User: The target is a peptidoglycan-binding domain-containing protein from an unclassified Streptomyces, possibly just one domain of it, and the binder is a nanobody.

Target sequence: ALAQGADPDGAGTLREGDSGAEVADLQERLLRIPDVYAHGATDGRYDTVLTEAVARFQLWYGIRGDESGVYGDDTRRDLESRTATAG

Starting nanobody: EVQLQASGGGFVQPGGSLRLSCAASGATFSPIEEGWFRQAPGKEREFVSAISDSGIPRHYYADSVKGRFTISRDNSKNTVYLQMNSLRAEDTATYYCAWLIRQSSGTLTHYWGQGTQVTVSS

Folding the sequences together gives this model.
């Protein structure tokens, strides 16, 4: 069944089973965070390893607005803030 | 259902040591991660330390505790420890353990223990 209530902030939520450039961007950003996704792939596939890394990031950094292991608005905001590209 | 029991808190002078324990009971799956968190009055809960059991096994520490705290796990007792040395007044907080477990359904769930108080004062 289709998800109800589209995310009004744009790109939408990423979760296990998703794929694409947005997933690759998530993976690349998580590699910049100490220790949450060490040696993780950047292949654009939201697999179980990435799911666990997102949950770890959420737990360690106190993100409370999203389901564990799901890359929603609160998680994205925090991660993008920490990994903004210099220059 | 997993239940976590944190213990080992107490009153200690600056420079002293304490060892916290977090024991799990109930029907359990192998945890993906076991962690310690703390919350001082008037502050948000913050990460202290964790052991990852998924992927490459690793031990992690917040910058404020590196070199002073050591996390360890006794697999035979389903218990995780936090050895806290060189304690400072700033370490005063309620300490919580949390485990991240993947349920048989595939769902990730955080389980939290009740807090144990650590007070560092002269």
């Amino acid at each position: 069944a289709l998800a109800q209530g589209a995310d009004p902030d744009g790109a939408g939520t990423l979760r296990e089973g998703d794929s694409g450039a947005e997933v690759a961007d998530l993976q690349e950003r998580l590699l910049r965070i100490p220790d949450v996704y060490a040696h993780g792939a950047t292949d654009g596939r939201y697999d179980t390893v990435l799911t666990e890394a997102v949950a770890r990031f959420q737990l360690w950094y106190g993100i409370r607005g999203d389901e564990s292991g799901v890359y929603g608005d609160d998680t994205r905001r925090d991660l993008e803030s920490r990994t903004a590209t210099a220059g | 259902e997993v239940q976590l029991q944190a213990s080992g808190g107490g009153f200690v002078q600056p420079g002293g040591s304490l060892r916290l324990s977090c024991a799990a009971s109930g029907a359990t799956f192998s945890p993906i991660e076991e962690g310690w968190f703390r919350q001082a009055p008037g502050k948000e809960r913050e990460f202290v330390s964790a052991i990852s059991d998924s992927g490459i096994p690793r031990h992690y520490y917040a910058d404020s505790v590196k070199g002073r705290f050591t996390i360890s796990r006794d697999n035979s007792k389903n218990t995780v420890y936090l050895q806290m040395n060189s304690l400072r007044a700033e370490d005063t907080a309620t300490y919580y353990c949390a485990w991240l477990i993947r349920q048989s359904s595939g769902t990730l769930t955080h389980y939290w223990g009740q807090g144990t108080q650590v007070t560092v004062s002269s």

How does this design sit on the target?

Advisor: All structures and binding effects discussed here are inferred by computation, not observed. Numbering runs sequentially along each chain, without an antibody scheme.

The nanobody lies against a target helix. Its Phe37, Phe47, Ala50 and Tyr60 surround target Trp60, while its Phe37, His110 and Trp112 meet target Leu59. In CDR3, Leu100 rests against target Ala55 and Leu108 against target Thr51. Salt bridges join binder Glu33 to target Arg56 and binder Arg102 to target Glu52. This design is the first parent sequence, and a candidate replaces the parent only by improving on it.

User: Is the nanobody's R102S variant going to bind the target worse?

Advisor: Yes, it is predicted to bind worse. Arg102 in CDR3 pairs with target Glu52, and a short, neutral serine cannot form that salt bridge. This is the likely cause, though the candidate has no reliable placement to confirm it.

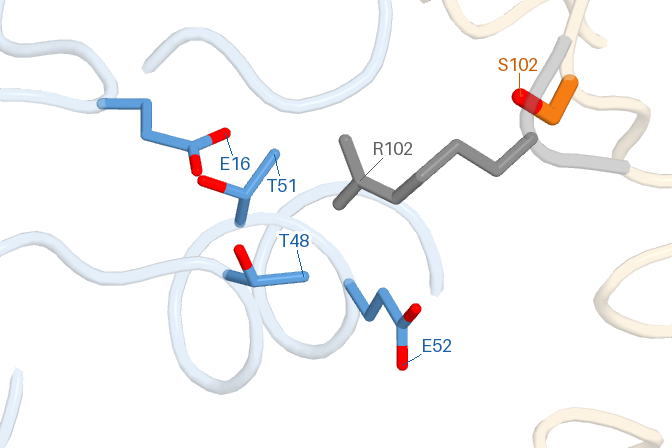
R102S is shown near target Glu16, Thr48, Thr51 and Glu52, with the old side chain gray, the new one orange and target residues blue. Throughout, dashed lines are the polar contacts of just the one model drawn; the text goes by what most predictions agree on, which may be fewer bonds.

User: Could E33I+S52E cost the binder some of its grip?

Advisor: Yes, the predicted grip loosens. Glu33 in CDR1 salt-bridges target Arg56 and hydrogen-bonds to target Trp60, while Ser52 in CDR2 hydrogen-bonds to the same arginine. The new arrangement is uncertain, but isoleucine can make neither polar bond, and a glutamate at binder position 52 apparently does not compensate.

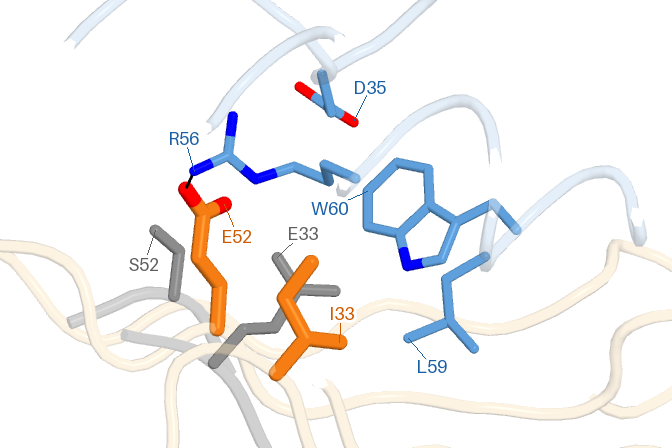
E33I+S52E is shown with target Asp35, Arg56, Leu59 and Trp60.

User: Explain how L100G+L108S changes binding.

Advisor: It sharply erodes predicted binding. These CDR3 leucines cover target Ala55 and Thr51, and the candidate finds no dependable fit. Glycine and serine probably leave too little nonpolar surface against the helix, though their effects cannot be separated.

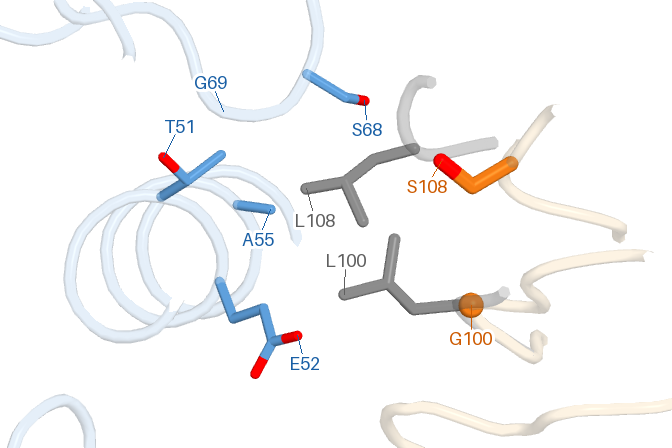
L100G+L108S is laid onto the parent's pose, near target Thr51, Ala55 and Ser68.

User: Does I56V make the binder stick better?

Advisor: No, predicted binding stays roughly where it was. Neither isoleucine nor valine at this CDR2 position keeps a lasting contact with the target, so losing a carbon seems to matter little.

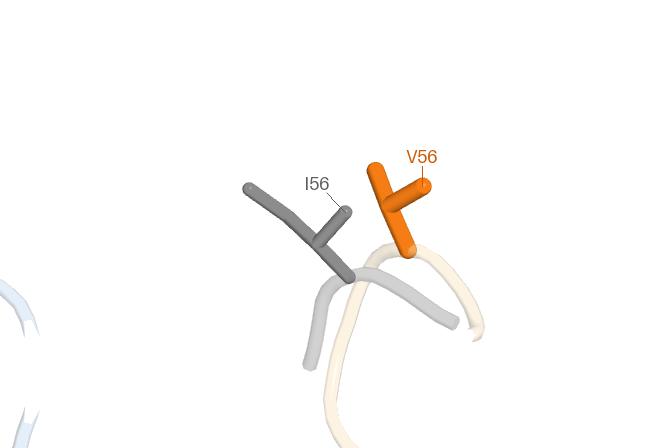
I56V is shown with the old binder laid onto the new pose and no target residue close enough to draw.

User: Is A50S+S52F expected to keep, gain or lose binding?

Advisor: It is expected to lose a great deal. In the parent's CDR2, Ala50 sits against target Trp60 and Ser52 hydrogen-bonds to target Arg56. Serine adds polarity beside the tryptophan, while phenylalanine replaces a hydroxyl with a bulky ring. Either could hurt, but the new contacts are unresolved.

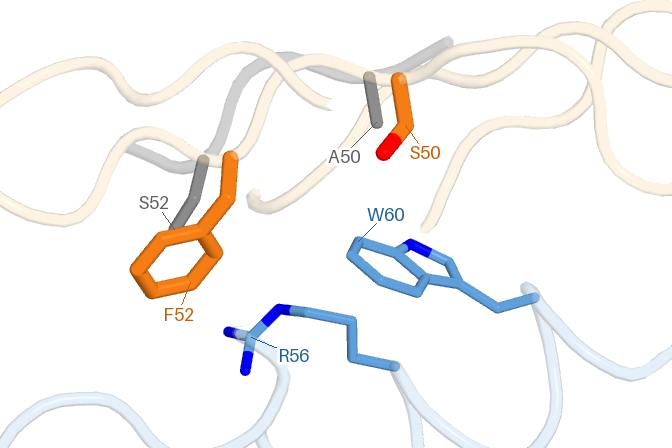
A50S+S52F is shown with target Arg56 and Trp60.

User: Classify I56L as affinity-enhancing, affinity-reducing or neutral.

Advisor: Neutral, by prediction. Leucine, like isoleucine and valine, makes no persistent target contact here, suggesting that this CDR2 position tolerates different aliphatic shapes.

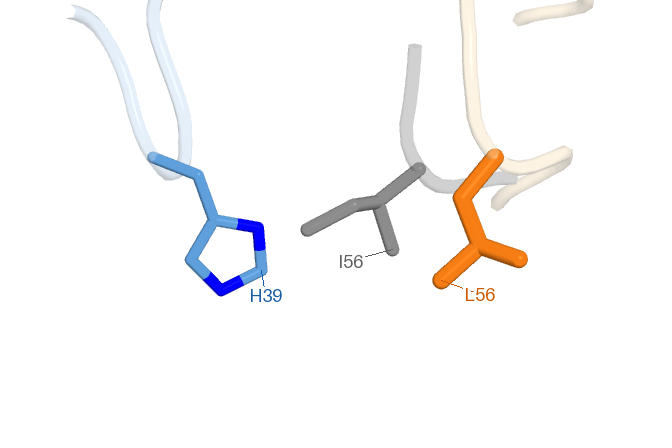
I56L is shown with target His39.

User: Is the I32V+S52T variant going to bind worse?

Advisor: No, it is modelled to bind about equally. Val32 in CDR1 leans on target Glu52 as isoleucine does. Binder Thr52 only grazes target Arg56, where serine makes a hydrogen bond, and binder His110 loses its hydrogen bond to target Ser68. Neither bond appears essential. The starting design remains the parent sequence.

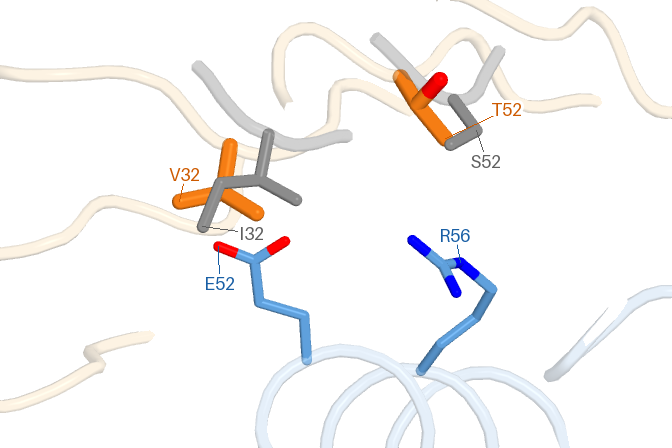
I32V+S52T is shown with target Glu52 and Arg56.

User: Could S52T+R58E cost the binder some grip?

Advisor: No, the predicted grip tightens. Both mutations are in CDR2. Thr52 again gives up serine's hydrogen bond and just brushes target Arg56. Binder Arg58 hydrogen-bonds to target His39, whereas Glu58 has no steady partner, so the contacts do not explain the gain. A more negative loop may suit the region around target Arg56, but neither mutation is tested alone. This candidate becomes the parent sequence.

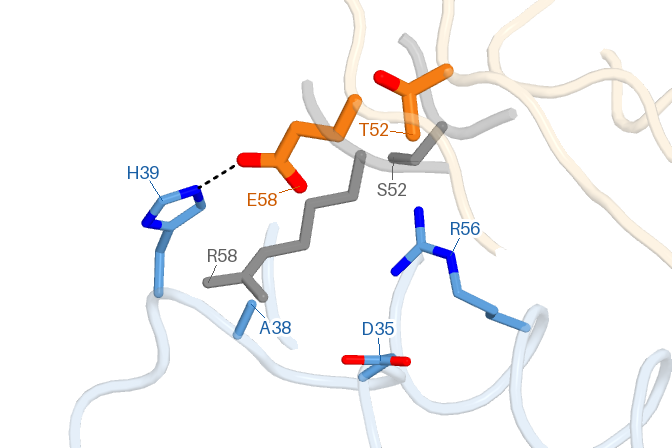
S52T+R58E is shown with target Asp35, Ala38, His39 and Arg56.

User: Briefly, how does I32N+E58Y change binding?

Advisor: It greatly erodes computed binding. Binder Ile32 lies against target Glu52, while binder Glu58 has no regular contact, and the candidate cannot be placed reliably. Asparagine may spoil the packing that isoleucine and valine both provide, or trading a negative charge for tyrosine's ring may be costly.

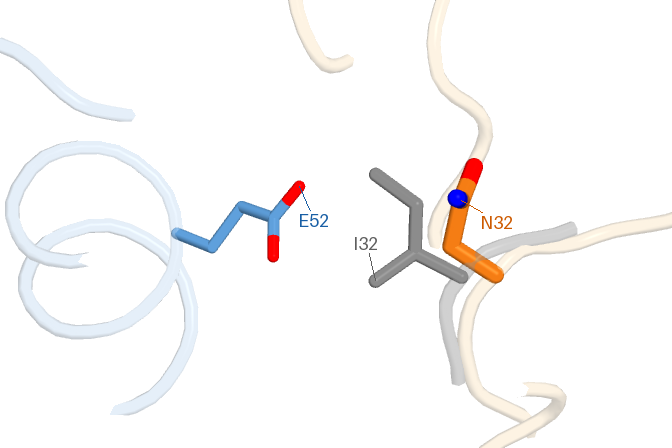
I32N is shown beside target Glu52, with the variant laid onto the parent's pose.

User: In your view, does E33D+A98T make the binder stick better?

Advisor: No, it makes predicted binding worse. Binder Asp33 keeps the salt bridge to target Arg56 but loses glutamate's packing there and its hydrogen bond to target Trp60, plausibly because it is shorter. Thr98 in CDR3 skims target Leu59, as alanine does. Elsewhere, binder Thr52 settles against target Arg56, but binder Arg102 loses its salt bridge to target Glu52.

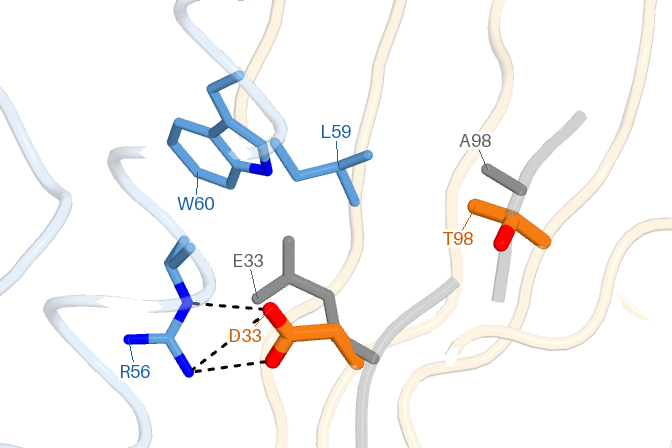
E33D+A98T is shown with target Arg56, Leu59 and Trp60.

User: Should I expect I32L+T52G to keep, gain or lose binding?

Advisor: Expect a large loss. In the parent, Ile32 rests on target Glu52 and Thr52 lightly touches target Arg56. Leucine branches differently from isoleucine and valine, and glycine could make CDR2 too flexible. Without a trustworthy bound structure, both explanations are tentative.

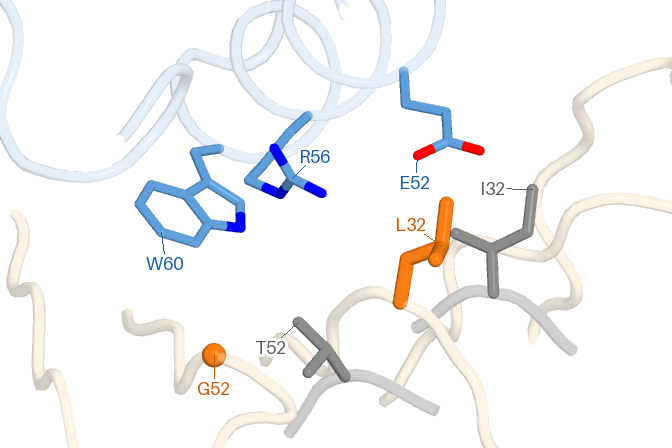
I32L+T52G is shown with target Glu52, Arg56 and Trp60.

User: Is T52H+E58N affinity-enhancing, affinity-reducing or neutral?

Advisor: It is predicted to be affinity-reducing. Binder His52 gains a hydrogen bond to target Arg56, which threonine hardly reaches, and binder Asn58 is as unengaged as glutamate. These contacts do not account for the decline. Histidine's bulk or the lost negative charge may outweigh the added bond.

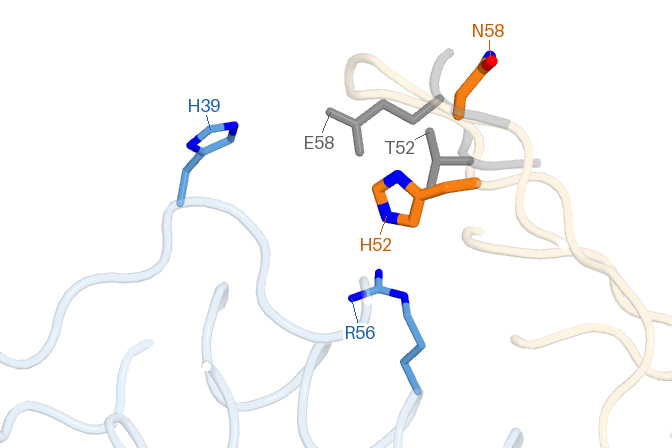
T52H+E58N is shown with target His39 and Arg56.

User: Is the R102G variant going to bind worse?

Advisor: Yes, far worse in the prediction. Glycine removes the CDR3 side chain that pairs with target Glu52, and no convincing binding mode emerges. Serine also fares poorly here, which points to the salt bridge, and glycine may additionally loosen the loop.

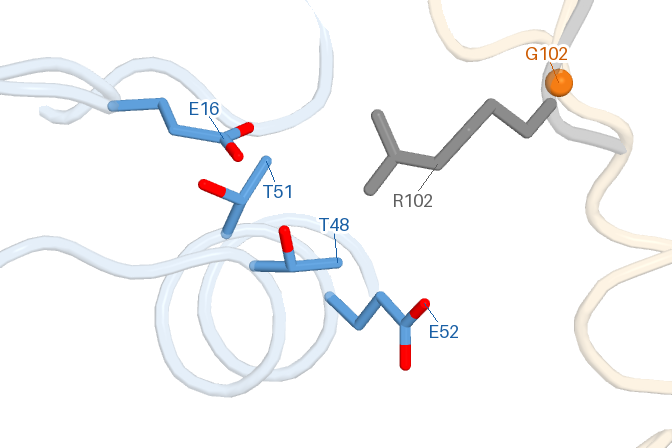
R102G is shown with target Glu16, Thr48, Thr51 and Glu52.

User: Could L108N weaken the binder's grip?

Advisor: Yes, the modelled grip loosens greatly. In the current parent, Leu108 in CDR3 fits against target Thr51, Glu52 and Ser68. Asparagine only grazes that threonine and serine, and binder Arg102 loses its salt bridge to target Glu52. A nonpolar side chain here may help hold the loop in position for that pairing.

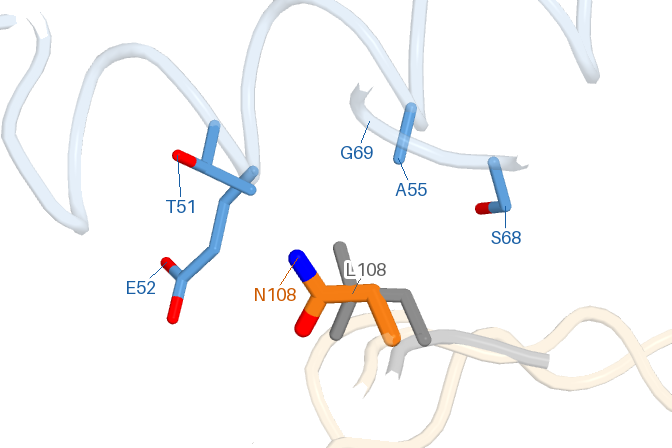
L108N is shown with target Thr51, Glu52, Ala55 and Ser68.

User: What does L100S+R102N do to binding?

Advisor: It severely erodes predicted binding. CDR3 gives up both the leucine against target Ala55 and the arginine paired with target Glu52. The candidate's placement is unclear, but small, neutral, polar residues suit neither role. Since replacing Arg102 alone can be very costly, the share due to L100S is unknown.

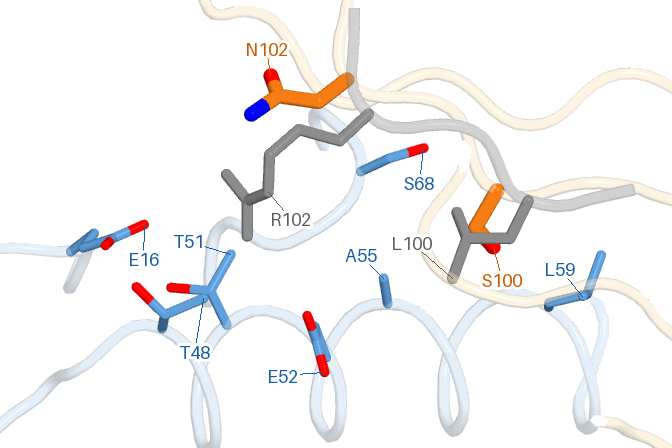
L100S+R102N is shown with target Thr51, Glu52, Ala55 and Leu59.

User: Does E33Q+H110W help the binder stick?

Advisor: No, computed binding is much worse. Binder Glu33 bonds to target Arg56 and Trp60, and His110 in CDR3 lies against target Leu59. Glutamine keeps glutamate's length but lacks the charge for a salt bridge, while tryptophan may crowd the helix. The bound structure is too uncertain to show which matters more.

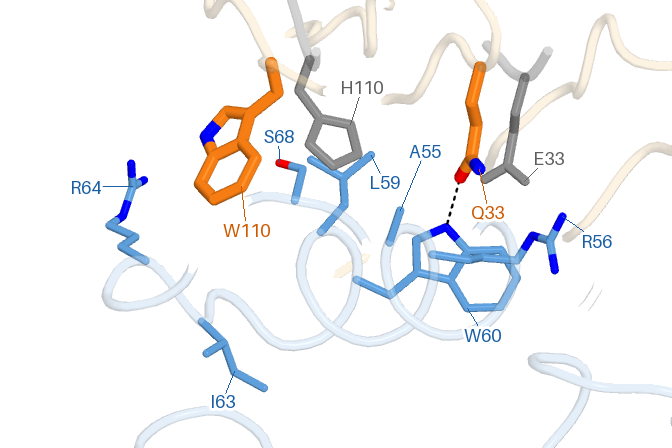
E33Q+H110W is shown with target Arg56, Leu59, Trp60 and Ser68.

User: Is L108V expected to keep, gain or lose binding?

Advisor: It is expected to gain substantially. Binder Leu108 presses against target Thr51, Glu52 and Ser68, whereas valine makes only light contact with target Thr51, Ala55 and Ser68. Meanwhile, binder Ala98 closes onto target Leu59, and binder Leu100 reaches target Arg56. A smaller side chain that stays nonpolar, unlike asparagine, may let CDR3 sit more snugly on the helix. This candidate becomes the parent sequence.

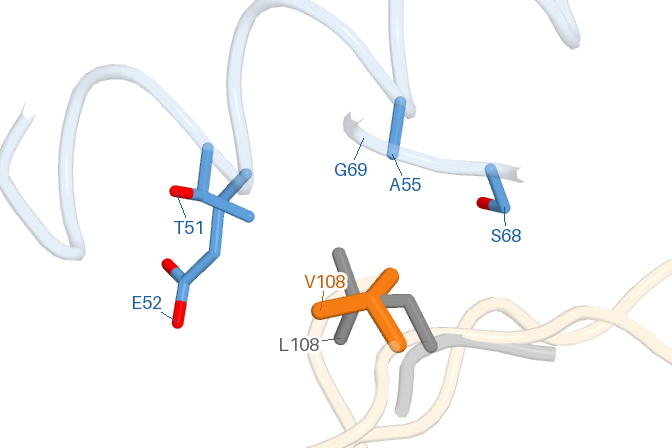
L108V is shown with target Thr51, Glu52, Ala55 and Ser68.

User: Classify T107R+V108L as affinity-enhancing, affinity-reducing or neutral.

Advisor: Affinity-reducing, as modelled. In CDR3, Thr107 has no stable target contact, and Arg107 merely brushes target Glu67. The restored Leu108 meets target Thr51 and Ser68 more fully than valine. Binder His110 regains its hydrogen bond to target Ser68, and binder Arg45 is no longer near the like-charged target Arg64. Those changes look helpful, yet binder Ala98 and Leu100 lose their packing against target Leu59 and Arg56, respectively. Undoing L108V is the likely cost.

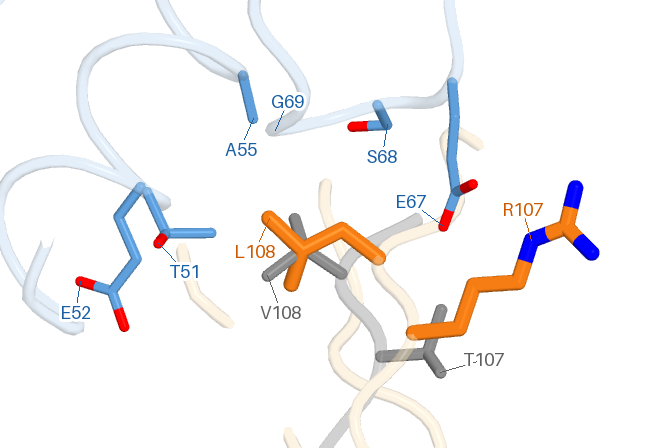
T107R+V108L is shown with target Thr51, Ala55, Glu67 and Ser68.

User: Which design is best overall?

Advisor: The one carrying S52T+R58E+L108V. It is predicted to bind far better than the starting design, with moderate confidence in its interface.

Final nanobody: EVQLQASGGGFVQPGGSLRLSCAASGATFSPIEEGWFRQAPGKEREFVSAITDSGIPEHYYADSVKGRFTISRDNSKNTVYLQMNSLRAEDTATYYCAWLIRQSSGTVTHYWGQGTQVTVSS

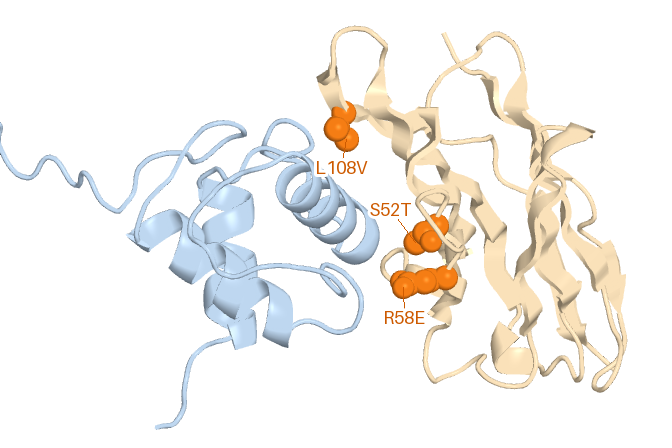
The whole final complex is shown with the target pale blue, the binder pale orange and the S52T+R58E+L108V side chains as orange spheres.

User: What does this target want from a binder?

Advisor: The predictions favor hydrophobic cover for its helix, with matching charges alongside. Binder Phe37, Phe47, Ala50 and Tyr60 enclose target Trp60, and binder Phe37, Ala98, His110 and Trp112 cover target Leu59. The framework aromatics are never varied, so their role rests on contacts alone.

For the charges, they favor binder Glu33, which reaches both target Arg56 and Trp60, and binder Arg102 opposite target Glu52. Around these, the binder does best with isoleucine or valine at 32, leucine at 100 and a compact, nonpolar valine at 108. In CDR2, Thr52 and Glu58 are favored as a pair despite little direct contact, while position 56 accepts isoleucine, valine or leucine.

The predictions disfavor replacing binder Arg102 with a small neutral residue or making binder position 108 polar. Less certainly, because the evidence comes from paired mutations, they also disfavor shortening or neutralizing the binder's Glu33, adding polarity at its positions 32, 50 or 100, and putting glycine or a large side chain at its position 52.